# Changing a minibinder against a Saprolegnia lectin domain

The target is a ricin B lectin domain-containing protein from Saprolegnia.

Target sequence: MVVYLIADNGKGFGYCNGCSVAGYKIPARTGKWAQNVHVRRVPSGEIALYNQKQKLYWSRCVDCDAKNKPNQVVLRHKTWQESNATRWTCEDVSKTHIRFKDVEGKYLTRDAELPNLAGNLIMSVAWNATAPAPQLWTVTTW

Starting minibinder, 64 residues: QLEIIRFEPRKIKKGGKEYLEVHVKAEDPDGNSYTMIVTLPADKKKSDKDIKKAIKKKLEEFDP

Modelled complex:
């Protein structure tokens, strides 16, 4: 199944084409384009989020190189089996919004304090019950 | 380089002014797909060719 993730500010989930930096894993960020996310079912009832162009899974940064930030969401693993950092659980928050929980109970989050080009970096962080909007996603099929 | 695969324009109002909100799907040469929404002026009737040209110009202004 292919989907597109839209952040609270209307920007799309993806990565910057052609912006690779030596010593860094490719970071998730918001941008004008929402990029295709290939949803893969895991036998446990979790999902993995695959990027077809890079052939890597969207993962929380566990034991990443010192150059990426702790809990940063990055493209890293070629298979979802090799690390539980690739595993997410979809939780309905409303009829129009969902959240993505990692195995540590943290959530896919647009970080408004971390700019990247015209958008923001994406982190996996604890639920913010008083200001959850950056942790809420609209999912579209195109 | 992205190729525009389809677009669906619709009229919207913001602050009492009309705009053309265009939902765009594009692909790269590897077959990966992308979506976005582009807002254009609605002050003149636009053909599909005109809308596509306006979308391409917006792409050149911003966002690698």
């Amino acid at each position: 199944m292919v989907v597109y993730l839209i952040a609270d500010n209307g920007k799309g989930f993806g990565y910057c084409n052609g912006c690779s930096v030596a010593g860094y894993k490719i970071p998730a960020r918001t941008g004008k384009w929402a990029q295709n996310v290939h949803v893969r079912r895991v036998p446990s009832g979790e999902i993995a989020l695959y990027n077809q162009k890079q052939k890597l899974y969207w993962s929380r940064c566990v034991d990443c190189d010192a150059k990426n930030k702790p809990n940063q969401v990055v493209l890293r693993h070629k298979t979802w089996q090799e690390s539980n950092a690739t595993r997410w659980t979809c939780e309905d928050v409303s009829k129009t919004h969902i959240r993505f929980k990692d195995v540590e109970g943290k959530y896919l989050t647009r970080d408004a304090e971390l700019p990247n080009l015209a958008g923001n970096l994406i982190m996996s962080v604890a639920w913010n019950a008083t200001a959850p909007a950056p942790q809420l996603w609209t999912v579209t099929t195109w | 380089q992205l190729e525009i695969i389809r677009f669906e324009p619709r009229k919207i109002k913001k602050g009492g002014k009309e705009y053309l909100e265009v939902h765009v799907k594009a692909e790269d040469p590897d077959g990966n797909s992308y979506t976005m929404i582009v807002t254009l002026p609605a002050d003149k009737k636009k053909s599909d060719k005109d809308i596509k040209k306006a979308i391409k110009k917006k792409l050149e202004e911003f966002d690698p």

The binder's third strand pairs with the backbone of a target loop at A34 and N36. Target W33 sits against binder L2, V24, A26, Y34, M36 and L59, while target W142 meets side chains from three binder strands. Target R29 and K53 supply salt bridges.

All structures and binding effects here come from computation, not measurement, and may be mistaken. Each round starts from the parent, the best design so far.

## Round 1

Q: How would D28→M with D63→N change the interaction?

A: It is predicted to weaken it. In the parent, binder D28 and D63 form salt bridges with target K53 and R29, respectively. Neutral replacements cannot make either bridge, a plausible cause, though the variant cannot be placed reliably on the target.

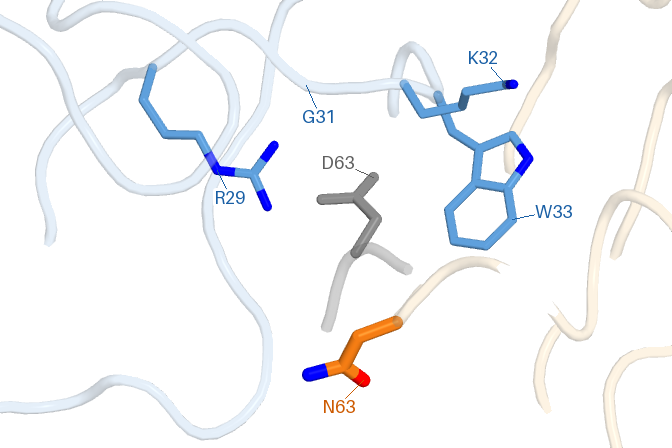
D63→N, with the old side chain in gray, the new one in orange, and target R29, G31, K32 and W33 in blue. In every panel, a dashed line is a polar contact in that particular model; only those that persist from model to model count as bonds in the text.

## Round 2

Q: Which binds more tightly, the R6→L variant or the parent?

A: Neither; they are modelled as equivalent, so the parent stays. Both side chains reach from the first strand to target W142, suggesting that this contact does not need a charge.

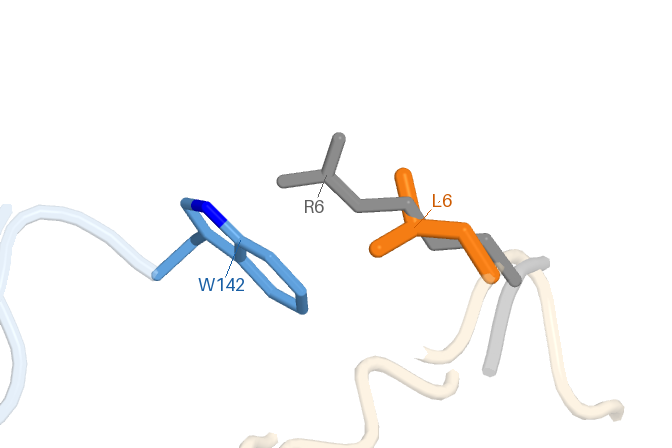
R6→L beside target W142.

## Round 3

Q: Does M36→K with F62→H affect binding?

A: It seems to: predicted binding weakens. Binder M36 lies against target K32 and W33, while binder F62 only grazes the target. Both replacements are more polar, but with no trustworthy model of the complex, the cause stays open.

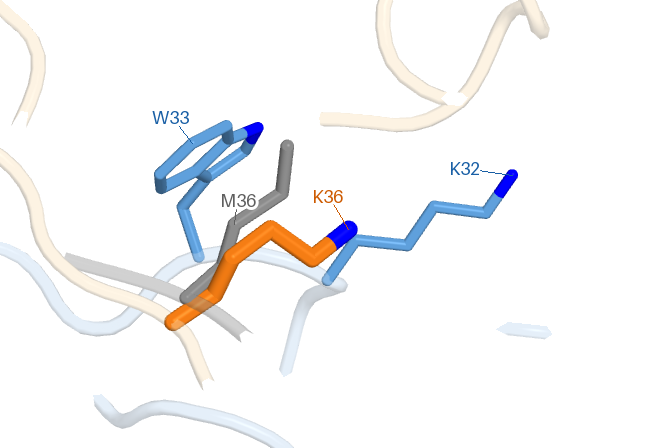
M36→K with target K32 and W33.

## Round 4

Q: Would H23→R with P64→Q compromise the binder's hold?

A: Unlikely; the computed hold is about the same, and neither change is kept. Arginine still touches target W142 but lacks the histidine's hydrogen bond to its backbone. At the binder's tail, proline rests on target C16, whereas glutamine merely brushes C16 and N17.

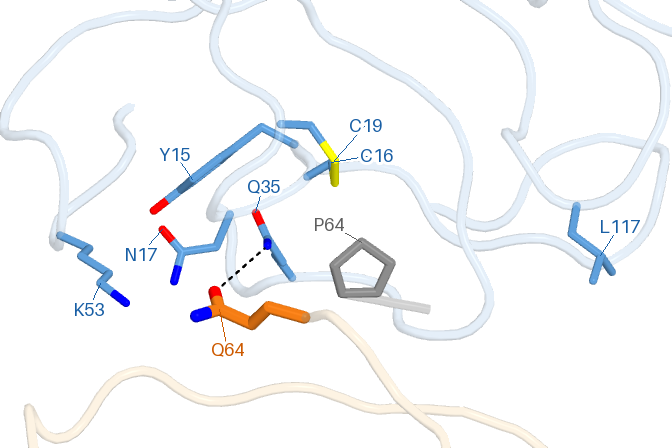
P64→Q among target residues including Y15, C16 and N17.

## Round 5

Q: Any binding penalty from S33→E with P64→K?

A: Yes, a predicted penalty, and no dependable bound structure. Binder S33 hydrogen-bonds to target Y4 and pairs with the backbone of target N36. A larger, charged glutamate may disturb that arrangement, though losing the proline against target C16 could also contribute.

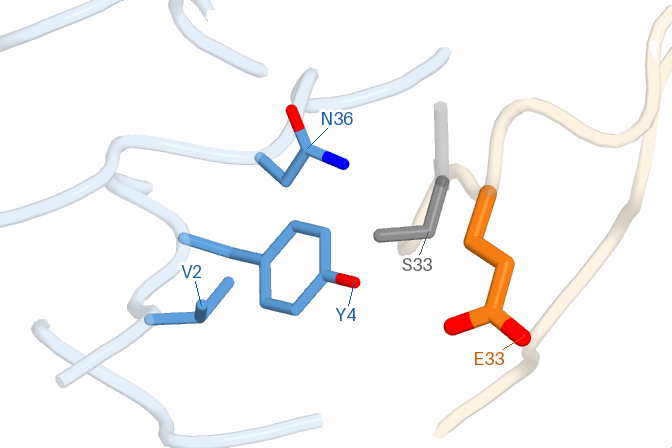
S33→E with target V2, Y4 and N36.

## Round 6

Q: Does E8→M favour or disfavour binding?

A: It is predicted to disfavour it. Binder E8, on the first strand, leans on target W142 and makes no salt bridge to the target. The variant's placement is uncertain, and the contacts do not explain the loss.

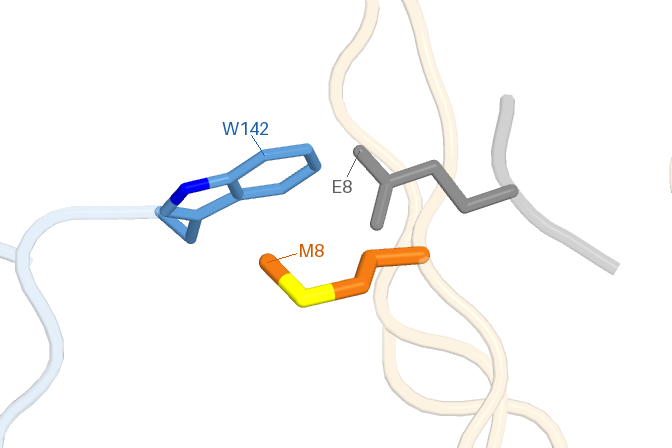
E8→M beside target W142.

## Round 7

Q: How would T35→F change the interaction?

A: It is expected to strengthen it, and this variant becomes the parent. On the third strand, threonine touches target Y4 and W142. Phenylalanine keeps those contacts and the backbone hydrogen bond to target A34, and also reaches target I6 and T140. Covering more nonpolar surface apparently outweighs the loss of binder H23's hydrogen bond to W142.

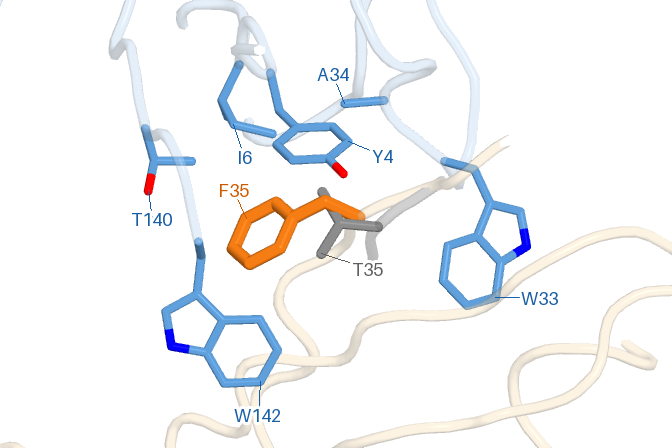
T35→F with target Y4, I6, A34, T140 and W142.

## Round 8

Q: Which binds more tightly, the R6→I variant or the parent?

A: The parent, by prediction. Isoleucine touches target W142 as arginine does, and binder P64 even gains contact with target L117, so the contacts offer no explanation. Leucine is tolerated in the earlier parent, so side-chain shape or the changed surroundings may matter.

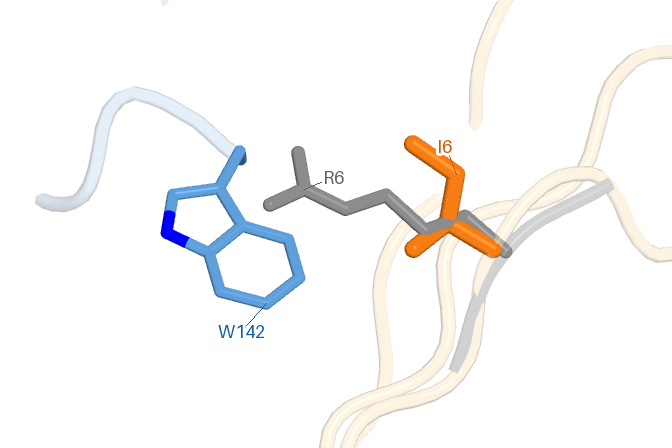
R6→I beside target W142.

## Round 9

Q: Does A26→E affect binding?

A: It seems to: predicted binding weakens sharply, with no reliable bound arrangement. Binder A26, on the second strand, belongs to the nonpolar cluster around target W33. Glutamate probably crowds that space and puts a charge where water cannot easily stabilize it.

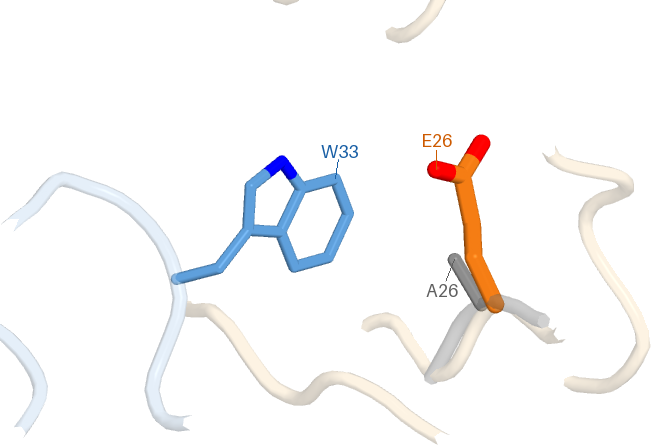
A26→E beside target W33.

## Round 10

Q: Would P64→Q alone loosen the binder's hold?

A: Unlikely; the modelled hold stays about the same, and proline remains. In this parent it only skims target L117, and glutamine finds no lasting partner. Nearby, binder F62 gains contact with target K32, and binder D63 trades packing against that lysine for a salt bridge, with no evident net benefit.

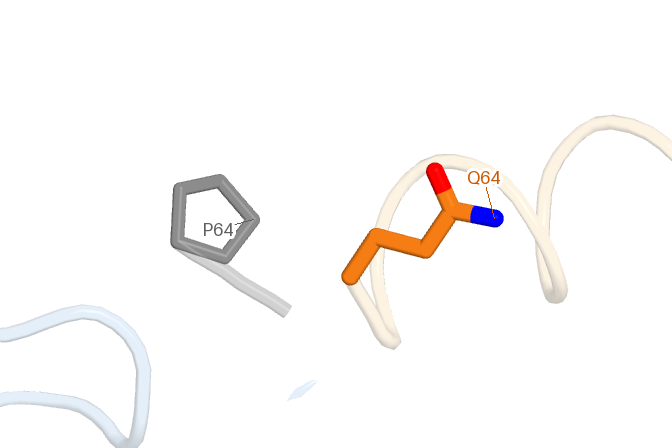
P64→Q, with the old binder laid onto the new pose and no target residue close enough to draw.

## Round 11

Q: Any binding penalty from H23→R with K25→L?

A: None; it is a predicted bonus, and both changes carry forward. Both second-strand positions already touch target W142. Arginine adds hydrogen bonds to target T140 and the W142 backbone, while leucine adds nonpolar contact with target Y4. Arginine makes neither bond in round 4, so its value may depend on its neighbours, and neither change can take the credit alone.

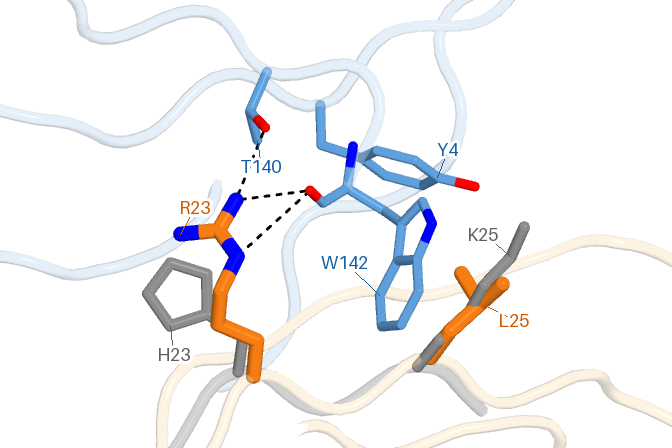
K25→L and H23→R with target Y4, T140 and W142.

## Round 12

Q: Does M36→R favour or disfavour binding?

A: It favours binding in the model and joins the parent. Methionine here touches target W33; arginine lies against both W33 and target K32, despite the lysine's like charge. Its flat guanidinium group may suit the tryptophan ring. Lysine lacks that group, which could fit round 3, although F62→H clouds that comparison.

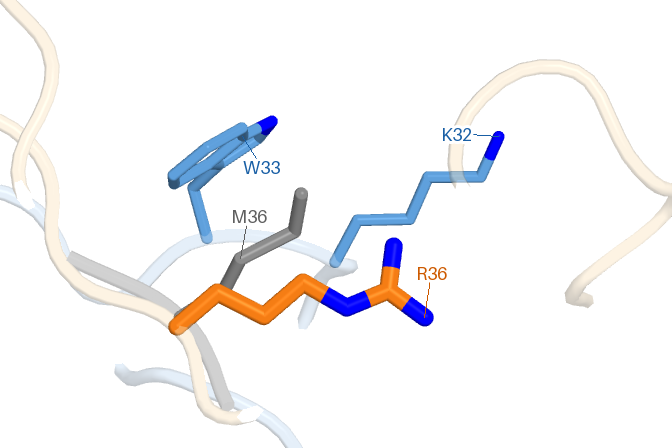
M36→R with target K32 and W33.

## Round 13

Q: How would N32→D change the interaction?

A: It is predicted to make little difference, so asparagine stays. Either residue sits against target K53 from the third strand. Binder D30 gains a salt bridge to that lysine, but such bridges compete with water, which may explain the lack of benefit.

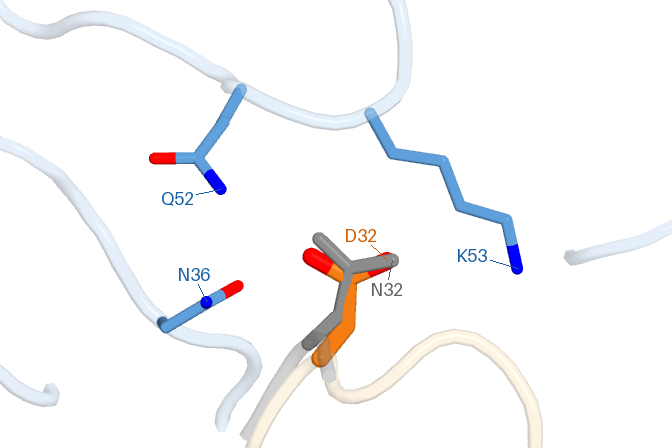
N32→D with target N36, Q52 and K53.

## Round 14

Q: Which binds more tightly, the parent or a variant with R6→K and L59→A?

A: The variant is predicted to, and it becomes the parent. Lysine preserves the contact with target W142. In the helix, alanine still touches target W33, though the position loses its backbone hydrogen bond to target K32.

Elsewhere, binder E61 gains packing and a salt bridge with target K32, and binder S33 adds a hydrogen bond to target N36. The smaller alanine may let the binder settle differently, but neither change is tested alone.

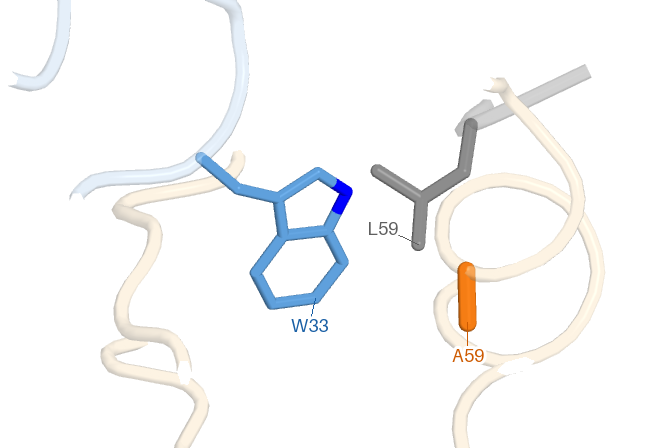
L59→A beside target W33, with the old binder laid onto the new pose.

## Round 15

Q: Does F7→I with P64→T affect binding?

A: It seems to: computed binding weakens. Binder position 7 hardly reaches target W142 with either side chain. Binder P64, however, now rests on target L117 and A118 and hydrogen-bonds through its backbone to target R29. Threonine holds none of these contacts, and binder E61 loses its packing against target K32. The tail may matter more in this parent, though F7→I could share the blame.

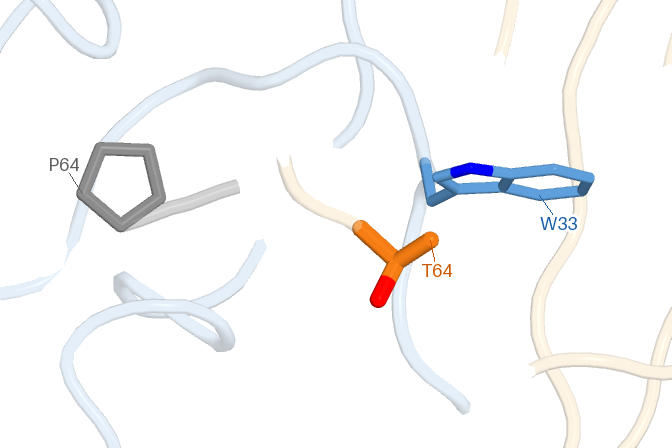
P64→T with target W33, the old binder laid onto the new pose.

## Round 16

Q: Would F35→I compromise the binder's hold?

A: Yes, the predicted hold weakens, so phenylalanine stays. Isoleucine keeps the backbone bond to target A34 and touches target Y4, I6 and W142, but misses T140. Binder L25 also loses contact with target Y4, and binder S33 loses a hydrogen bond to target N36. The ring's reach seems to matter beyond its nonpolar character.

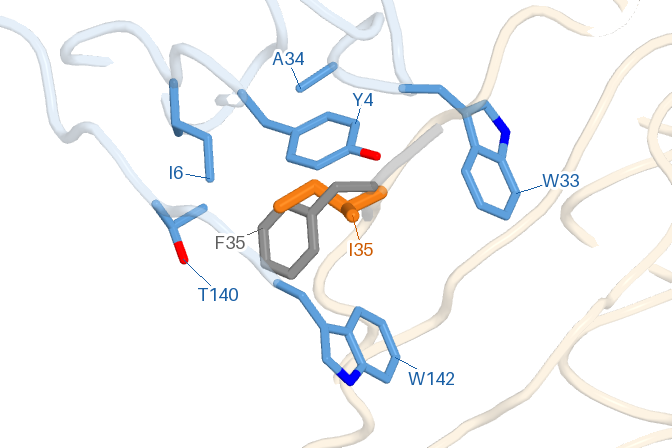
F35→I with target Y4, I6, A34, T140 and W142.

## What this target wants

The best design carries R6→K, H23→R, K25→L, T35→F, M36→R and L59→A, and is predicted to bind far better than the start.

Final sequence: QLEIIKFEPRKIKKGGKEYLEVRVLAEDPDGNSYFRIVTLPADKKKSDKDIKKAIKKKAEEFDP

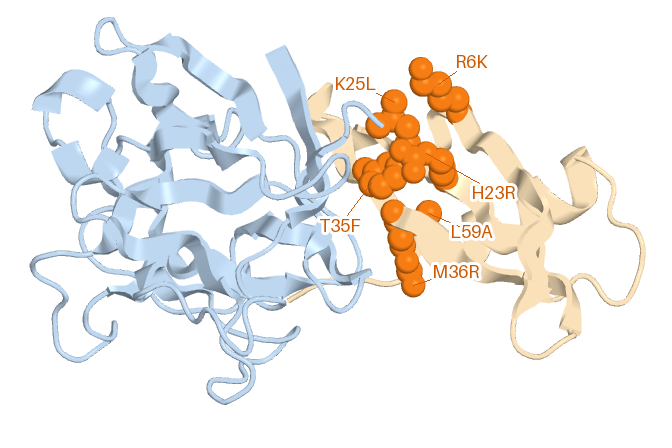
The final complex, with the target in pale blue, the binder in pale orange and side chains that differ from the start as orange spheres.

The predictions favour a binder that pairs a strand with target A34 and N36 and covers both W33 and W142. On the W142 side, they favour an aromatic ring at binder position 35, with arginine at 23 and leucine at 25 as a pair. Around target W33, they favour a nonpolar cluster with a small residue at binder position 26, plus arginine at 36. Alanine at 59 is favoured together with lysine at 6.

The clearest thing to avoid, by prediction, is glutamate at binder position 26. Isoleucine at 6 or 35 and methionine at 8 are also disfavoured. With less certainty, because the evidence comes from paired changes, the predictions favour keeping the binder's hydrogen-bonding S33, its acidic D28 and D63, and P64 once the tail lies against the target.